The target is a DUF1272 domain-containing protein from Pseudomonadota, possibly a single domain of it.

Target sequence: MLEMRTSCEHCAKALPMGSEEAVICSYECTFCTECAAGPLQGQCPNCRGELVRRPRRVPKDAVD

Starting nanobody (VHH): QVQLQESGGGLVQPGGSLRLSCAASGTIDHLLRMGWYRQAPGKERELVASIYLIGMTEYAESVEGRFTISRDNVKNTLYLQMNSLKPEDTAMYYCRDFRHDSWGQGTQVTVSS

In silico complex, binder last:
Amino acid sequence: MLEMRTSCEHCAKALPMGSEEAVICSYECTFCTECAAGPLQGQCPNCRGELVRRPRRVPKDAVD
Amino acid sequence: QVQLQESGGGLVQPGGSLRLSCAASGTIDHLLRMGWYRQAPGKERELVASIYLIGMTEYAESVEGRFTISRDNVKNTLYLQMNSLKPEDTAMYYCRDFRHDSWGQGTQVTVSS
């Protein structure tokens, strides 16, 4: 299951499961888009891998 | 669970040096970003330095050039080399594992003439 961390691991900005501002690496380290574009320069500082947009989690009752 | 134990604090004169260590134990399979925080009496805990697994570092402006964070990924130990210490560096220093939001008990650093 995709891990939905709720804060940026660099700046601590809140990243609720519905946020459009979360990016992840393949190991699911989680950052905000501002940190990814700024200090992280598009690269995970733990694995050097790419940072991609985290899918928003849609609540189960909202899917119906 | 990750347990963190700081050591190396003490009393030093201005201009002196200390090296802090933080030993991690327990379930330590993903110690990614780690860092040092400090808290002076009556103030909020503030980030002093952090280091990521691949060695990217960040420092508070007030300590840049004087403090050096490093880590030994084999021993799972975090270090803070503190040089040119000033009275305003006086604080309780805490080790943090960011992924698990784990904190050590702290080690006191006191810089006074």
């Amino acid at each position: 299951m995709l891990e939905m961390r709720t804060s940026c691991e660099h700046c601590a900005k809140a990243l609720p499961m519905g946020s459009e501002e979360a990016v992840i690496c393949s190991y699911e380290c989680t950052f905000c888009t501002e940190c990814a574009a700024g200090p992280l320069q598009g690269q995970c500082p733990n694995c050097r891998g790419e940072l991609v947009r985290r899918p928003r989690r849609v609540p189960k009752d909202a899917v119906d | 669970q990750v347990q963190l134990q700081e050591s190396g604090g003490g009393l030093v004169q201005p201009g002196g040096s200390l090296r802090l260590s933080c030993a991690a134990s327990g379930t330590i399979d993903h110690l990614l970003r780690m860092g040092w925080y400090r808290q002076a009496p009556g103030k909020e805990r503030e980030l002093v330095a952090s280091i990521y697994l691949i060695g990217m570092t960040e420092y508070a402006e007030s300590v840049e050039g004087r403090f050096t964070i490093s880590r030994d990924n084999v021993k799972n130990t975090l270090y803070l080399q503190m040089n040119s210490l000033k009275p305003e560096d006086t604080a309780m220093y805490y080790c943090r594992d960011f992924r698990h939001d784990s904190w050590g008990q702290g080690t006191q650093v006191t810089v006074s003439s």

The target site combines strand residues Glu28, Cys29 and Phe31 with loop residues Arg5, Glu9, His10, Tyr27, Pro39, Leu40 and Pro45 through Arg48. Numbering is sequential along each chain, not by an antibody scheme. Structures and binding outcomes are all computed, with no experiment behind them. Each round mutates the running best nanobody and is compared with it.

## Round 1

Q: Briefly, what does L32F/L53R do to predicted binding?

A: It improves it, giving a new running best. In CDR1, Leu32 touches only target Asn46, while the larger Phe32 also reaches Tyr27 and Cys29, plausibly covering more nonpolar surface. In CDR2, Arg53 keeps the leucine's contact and backbone hydrogen bond with Asn46. This round cannot apportion the credit.

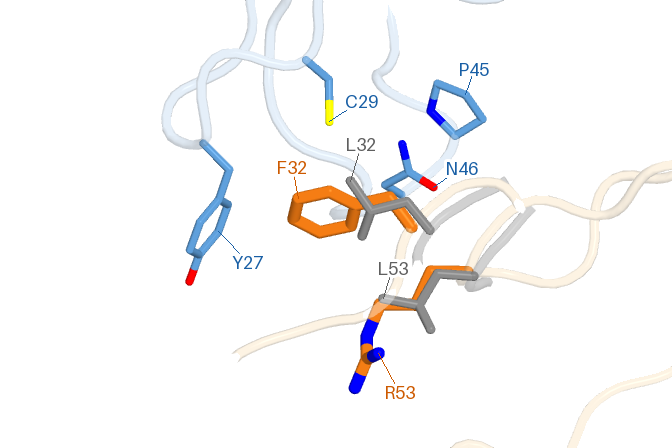
L32F/L53R near target Tyr27, Cys29 and Asn46, with old side chains gray, new ones orange and target residues blue. Throughout, dashed lines are the polar contacts of just the one model drawn; the text counts only contacts that most of the models share.

## Round 2

Q: E58V would impair predicted recognition of the target. True?

A: Not true; it improves, and Val58 is carried forward. Glu58 in CDR2 lies against target His10, which valine only grazes. Removing a partly buried charge may be worth more than that contact.

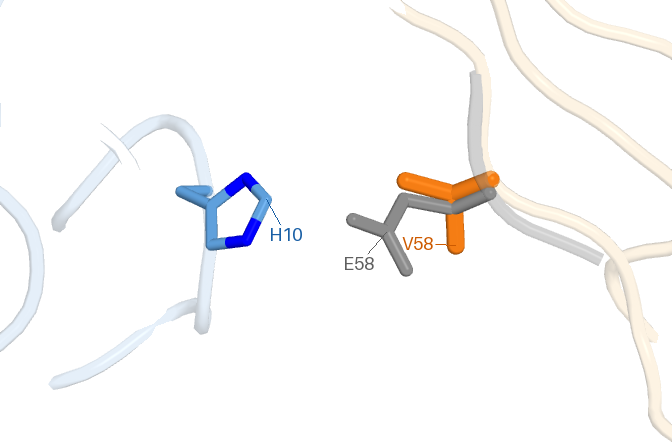
E58V beside target His10.

## Round 3

Q: Is it true that F32H/R53L would leave predicted binding unaffected?

A: No, it drops sharply. The smaller, more polar His32 loses target Tyr27. Leu53 preserves the contacts with target Asn46, but binder Tyr52 slips off that residue.

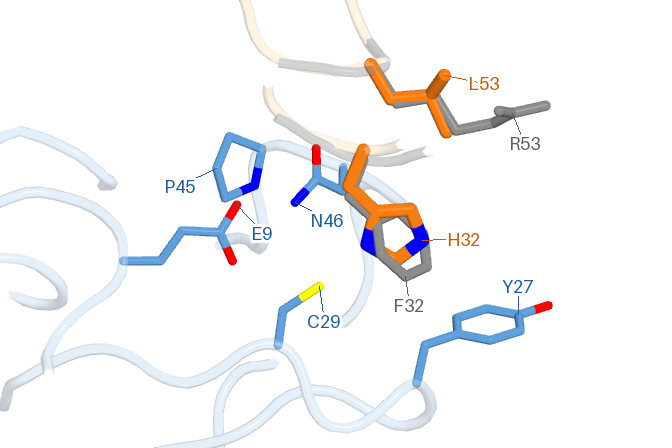
F32H/R53L near target Tyr27, Cys29 and Asn46.

## Round 4

Q: What is R53N expected to do to binding?

A: Impair it. Asn53 adds a hydrogen bond to the backbone of target Asn46, but binder Tyr52, Met56 and Arg99 stop resting against target Asn46, Leu40 and Arg5, respectively. Those losses seem to outweigh the bond.

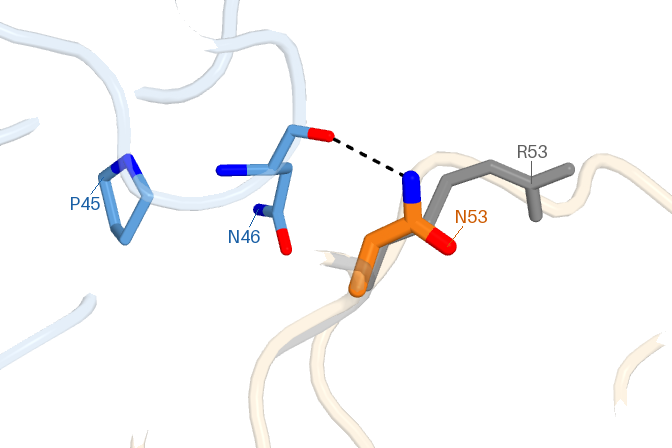
R53N beside target Pro45 and Asn46.

## Round 5

Q: R99I would weaken modelled recognition. True?

A: True, and greatly. Arg99 in CDR3 hydrogen bonds to the backbone of target Tyr27 and, through its own backbone, to Arg5. Isoleucine still touches Arg5 but makes neither bond. These bonds may matter more than relief from neighboring positive charges.

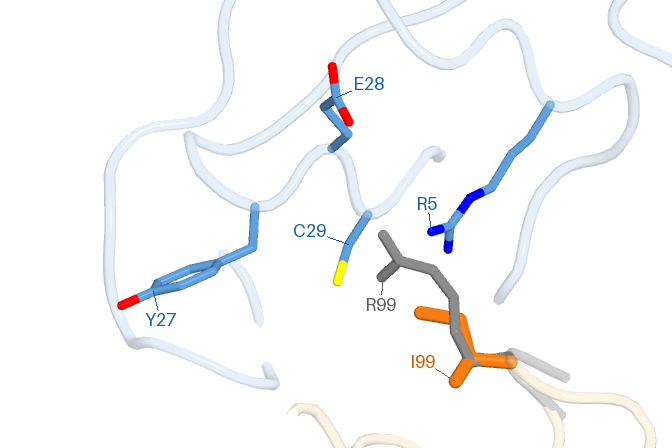
R99I near target Arg5 and Tyr27.

## Round 6

Q: Would R53L alone leave predicted binding unchanged?

A: No, it falls. Position 53 keeps its contacts, yet binder Tyr52 and Arg99 no longer nestle against target Asn46 and Arg5. Arginine may therefore help indirectly. The steeper fall in round 3 suggests that His32 carries its own cost.

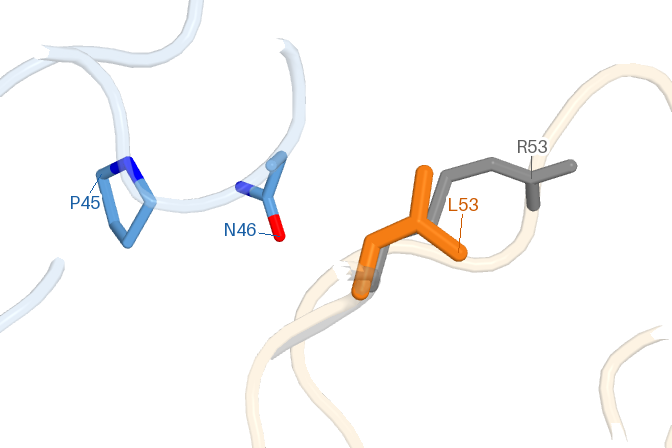
R53L beside target Pro45 and Asn46.

## Round 7

Q: How does F32R/I54P affect computed binding?

A: It impairs it severely, leaving no reliable placement to inspect. Ile54 in CDR2 normally shares a backbone hydrogen bond with target Pro45, and proline lacks the amide hydrogen to donate one. Arg32 also replaces a ring with a charge, so either could be responsible.

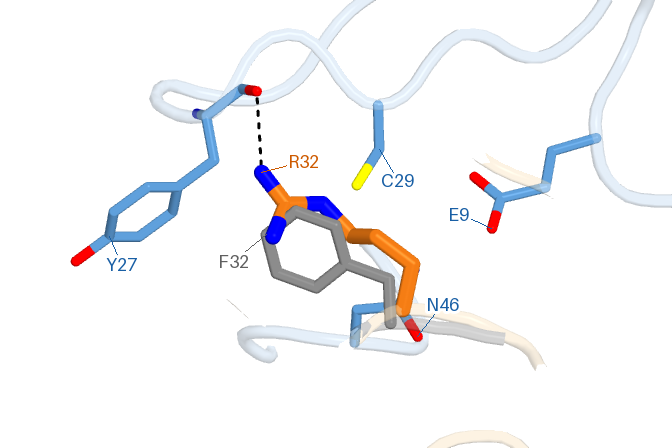
F32R near target Tyr27, Cys29 and Asn46.

## Round 8

Q: F32V/R33K would impair predicted recognition. True?

A: True. The short Val32 loses target Tyr27 and Cys29 and scarcely reaches Asn46. Lys33 retains arginine's hydrogen bond to the target Glu9 backbone and adds a backbone bond to Asn46, making the missing ring the likelier cause.

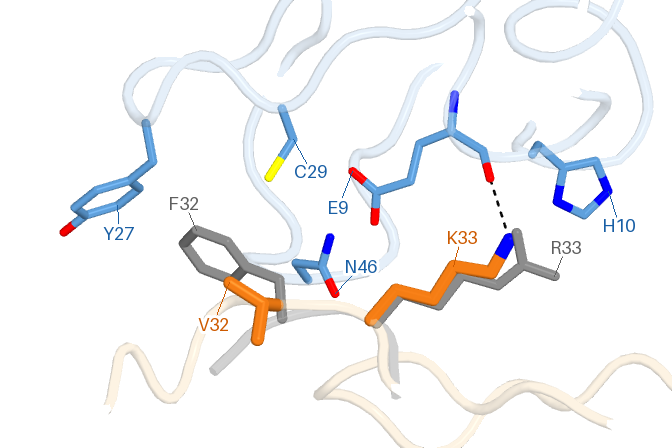
F32V/R33K near target Glu9, Tyr27 and Asn46.

## Round 9

Q: Is it true that I28T/T57A/H100R would leave predicted binding unaffected?

A: No, it rises, and all three are kept. These positions, one per CDR, make no lasting target contact before or after, and binder Arg99 even loses its backbone bond to target Arg5. The contacts do not explain the gain.

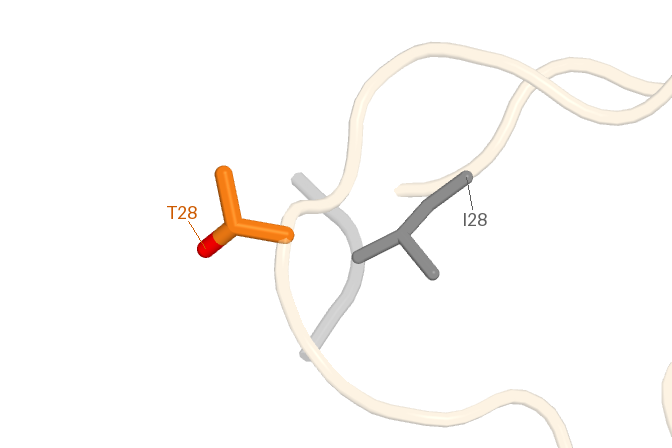
I28T, with no target residue close enough to draw.

## Round 10

Q: Briefly, what is the prediction for F32Y/R33N?

A: Much weaker binding. Tyr32 keeps target Tyr27 and Cys29 but loses Asn46. The shorter Asn33 bonds to Asn46 instead of the Glu9 backbone, and binder Met56 leaves target Leu40. New backbone bonds from CDR3 to target Arg5 apparently cannot compensate.

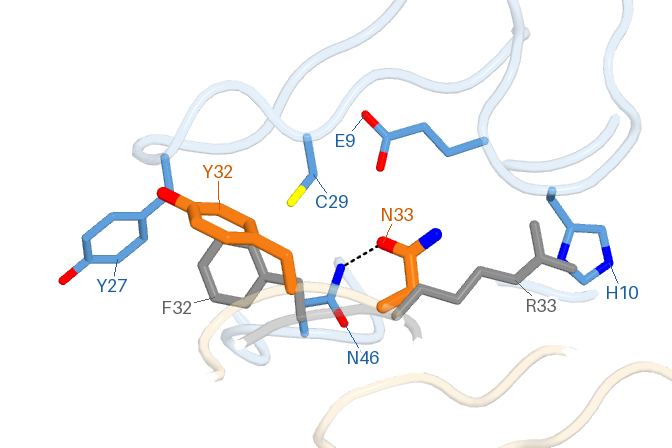
F32Y/R33N near target Glu9, Tyr27 and Asn46.

## Round 11

Q: Y52L/M56Y would weaken modelled recognition. True?

A: True, by a wide margin. In CDR2, Tyr52 hydrogen bonds to target His10 and spans Phe31, Pro45 and Asn46, while leucine retains only Pro45. Tyr56 keeps target Leu40 and adds His10, Pro45 and a bond to the Pro39 backbone, but binder Arg33 loses its Glu9 bond. Moving the ring may unsettle the fit.

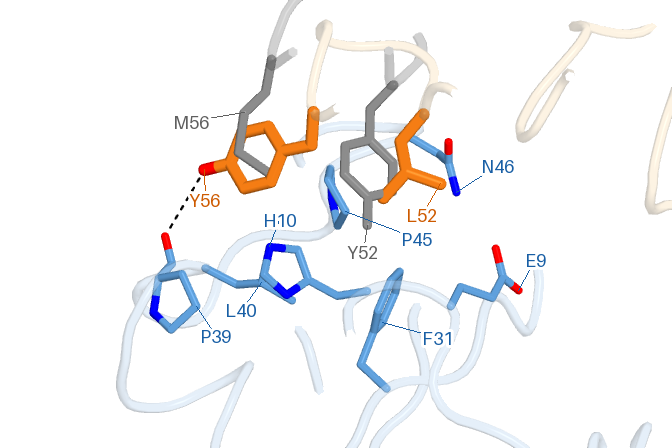
Y52L/M56Y near target His10, Phe31, Leu40 and Pro45.

## Round 12

Q: Would F32L/Y52R/I54R leave predicted binding unchanged?

A: No, it plunges, and the modelled placement is too uncertain to read. Two rings disappear, and new positive charges replace residues that cover target Pro45, close to Arg48. Poor fit and repulsion are both possible.

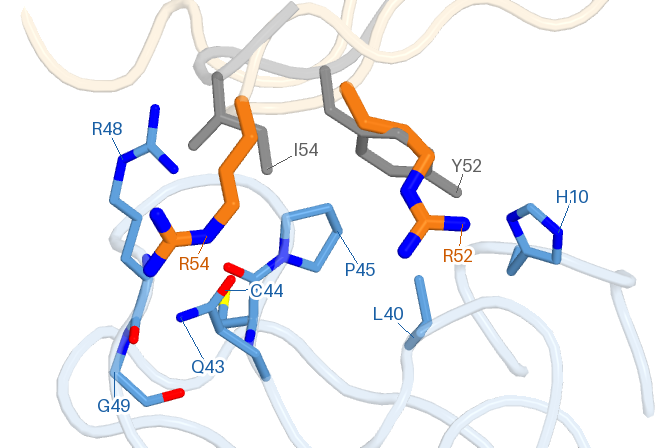
Y52R/I54R laid onto the earlier design's pose, near target His10, Pro45 and Arg48.

## Round 13

Q: What is R33K/R99Y expected to do to binding?

A: Impair it. Lys33 keeps the bond to the target Glu9 backbone. Tyr99 removes the like-charge pairing with target Arg5, bonds to Arg5 and Tyr27, and touches Cys29. These favorable-looking contacts leave the decline unexplained.

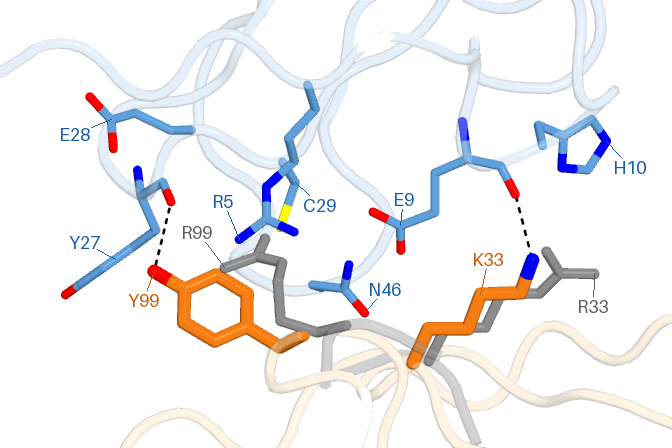
R33K/R99Y near target Arg5, Glu9, Tyr27 and Cys29.

## Round 14

Q: F32W/Y52F would impair predicted recognition. True?

A: Not true; it improves, and the pair joins the running best. Trp32 holds target Tyr27 and Asn46 while releasing Cys29. Phe52 gives up the hydrogen bond to target His10 but keeps the ring's other contacts and adds Glu9. Aromatic surface seems more valuable than the hydroxyl, though neither mutation is tested alone.

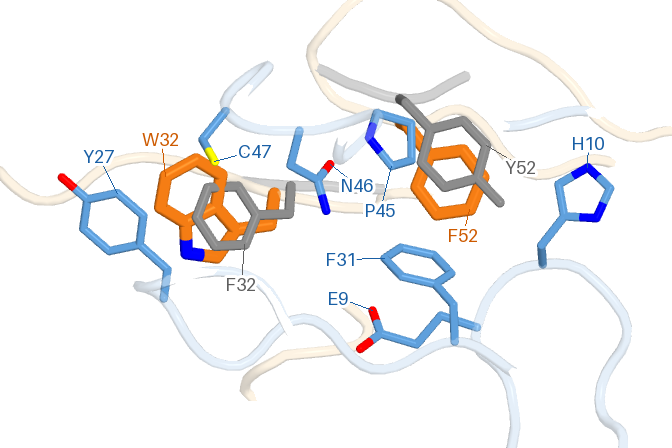
F32W/Y52F near target His10, Tyr27, Phe31 and Asn46.

## Round 15

Q: Is it true that R33K/I54L would leave predicted binding unaffected?

A: Yes, essentially, so the running best stands. Lys33 still bonds to the target Glu9 backbone. Leu54, similar in size and character to isoleucine, keeps the backbone bond with Pro45 and lies along Pro45, Asn46 and Arg48. Lysine's apparent tolerance points toward Val32 and Tyr99 as the costs in rounds 8 and 13.

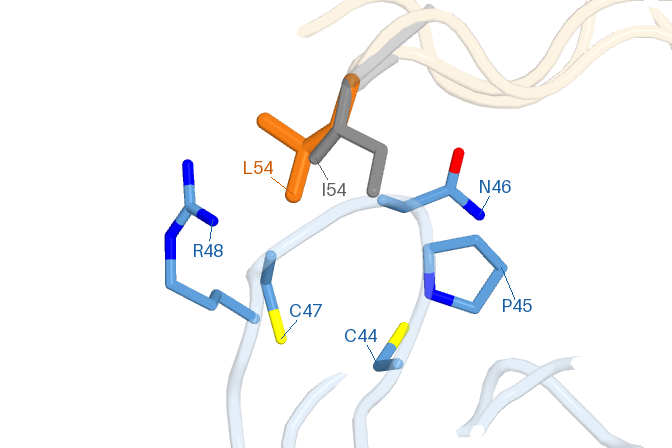
I54L beside target Pro45, Asn46 and Arg48.

## Round 16

Q: How does F52S/I54D affect computed binding?

A: It impairs it greatly. Ser52 bonds to the target Pro45 backbone but abandons Glu9, His10, Phe31 and Asn46. Asp54 gains a salt bridge with target Arg48 while losing Asn46. The new polar pairings probably cannot repay the lost hydrophobic cover.

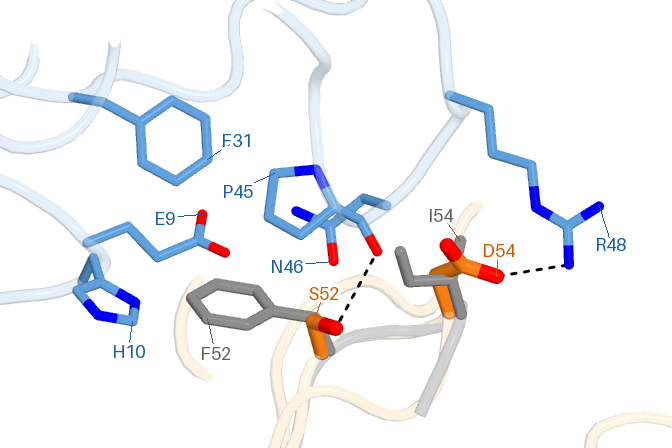
F52S/I54D near target His10, Phe31, Pro45 and Arg48.

## Round 17

Q: R53E/R99Y would weaken modelled recognition. True?

A: True, drastically. Glu53 reverses the charge yet keeps its contacts with target Asn46, although binder Ile54 loses touch with that residue. Tyr99 only brushes target Arg5 and lacks arginine's bond to the Tyr27 backbone. Both mutations may contribute.

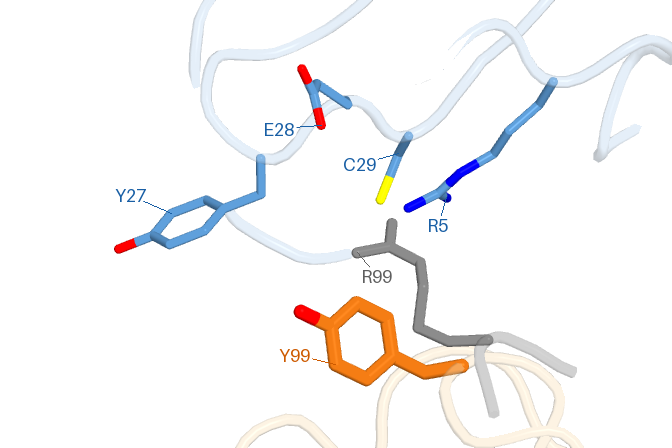
R99Y near target Arg5 and Tyr27.

## Round 18

Q: Would R53G/I54T/M56G leave predicted binding unchanged?

A: No, it falls steeply. Gly53 keeps only its backbone bond to target Asn46, Gly56 loses Leu40, and binder Phe52 leaves target Phe31 and Asn46. Thr54 adds a bond to the Pro45 backbone, but the glycines remove bulk and may loosen CDR2.

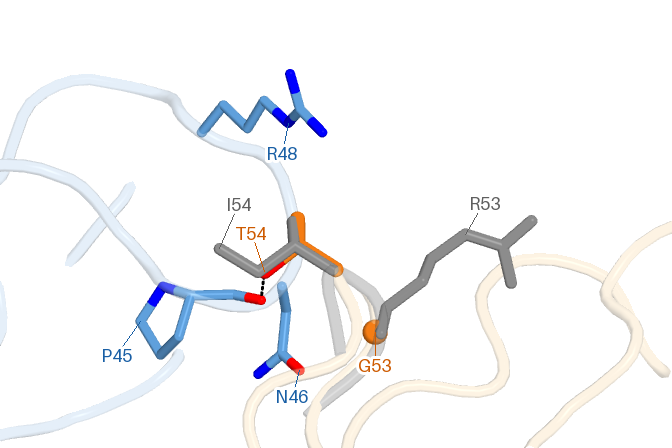
R53G/I54T near target Pro45, Asn46 and Arg48.

## Round 19

Q: Briefly, what is the prediction for R53F/V58Y?

A: Weaker binding. Phe53 meets target Asn46 just as arginine does, and Tyr58 loses valine's faint touch on His10. The contacts explain little, though the result fits the other replacements of Arg53.

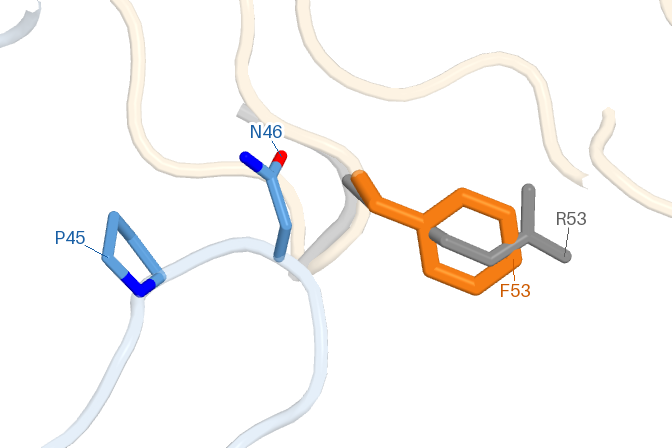
R53F beside target Pro45 and Asn46.

## What this target wants

The best design comes from round 14 and carries I28T/L32W/Y52F/L53R/T57A/E58V/H100R. It is predicted to bind far better than the start, with a confidently modelled interface.

Final sequence: QVQLQESGGGLVQPGGSLRLSCAASGTTDHLWRMGWYRQAPGKERELVASIFRIGMAVYAESVEGRFTISRDNVKNTLYLQMNSLKPEDTAMYYCRDFRRDSWGQGTQVTVSS

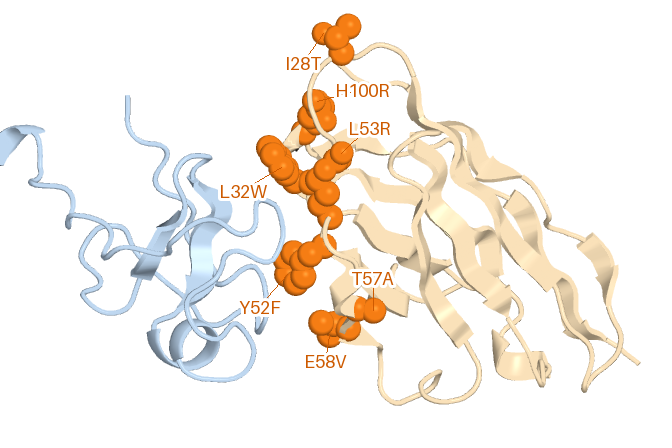
The final complex, with the target pale blue, the binder pale orange and side chains that differ from the start as orange spheres.

The predictions favor aromatic residues at binder positions 32 and 52: tryptophan or phenylalanine bridging target Tyr27 and Asn46, and phenylalanine covering His10, Phe31 and Pro45. They favor isoleucine or leucine at 54, with its backbone bonded to target Pro45, and retain Met56 against Leu40.

Binder position 33 appears to need arginine or lysine to reach the target Glu9 backbone. Arginine is preferred at 53, beside Asn46, and at 99, despite the nearby target Arg5. Valine does better than glutamate at 58.

The predictions argue against small or charged residues at 32 and 52, proline or charge at 54, and glycines in CDR2, although this evidence comes from combined mutations. Above all, they discourage trading close hydrophobic fit for an extra hydrogen bond or salt bridge.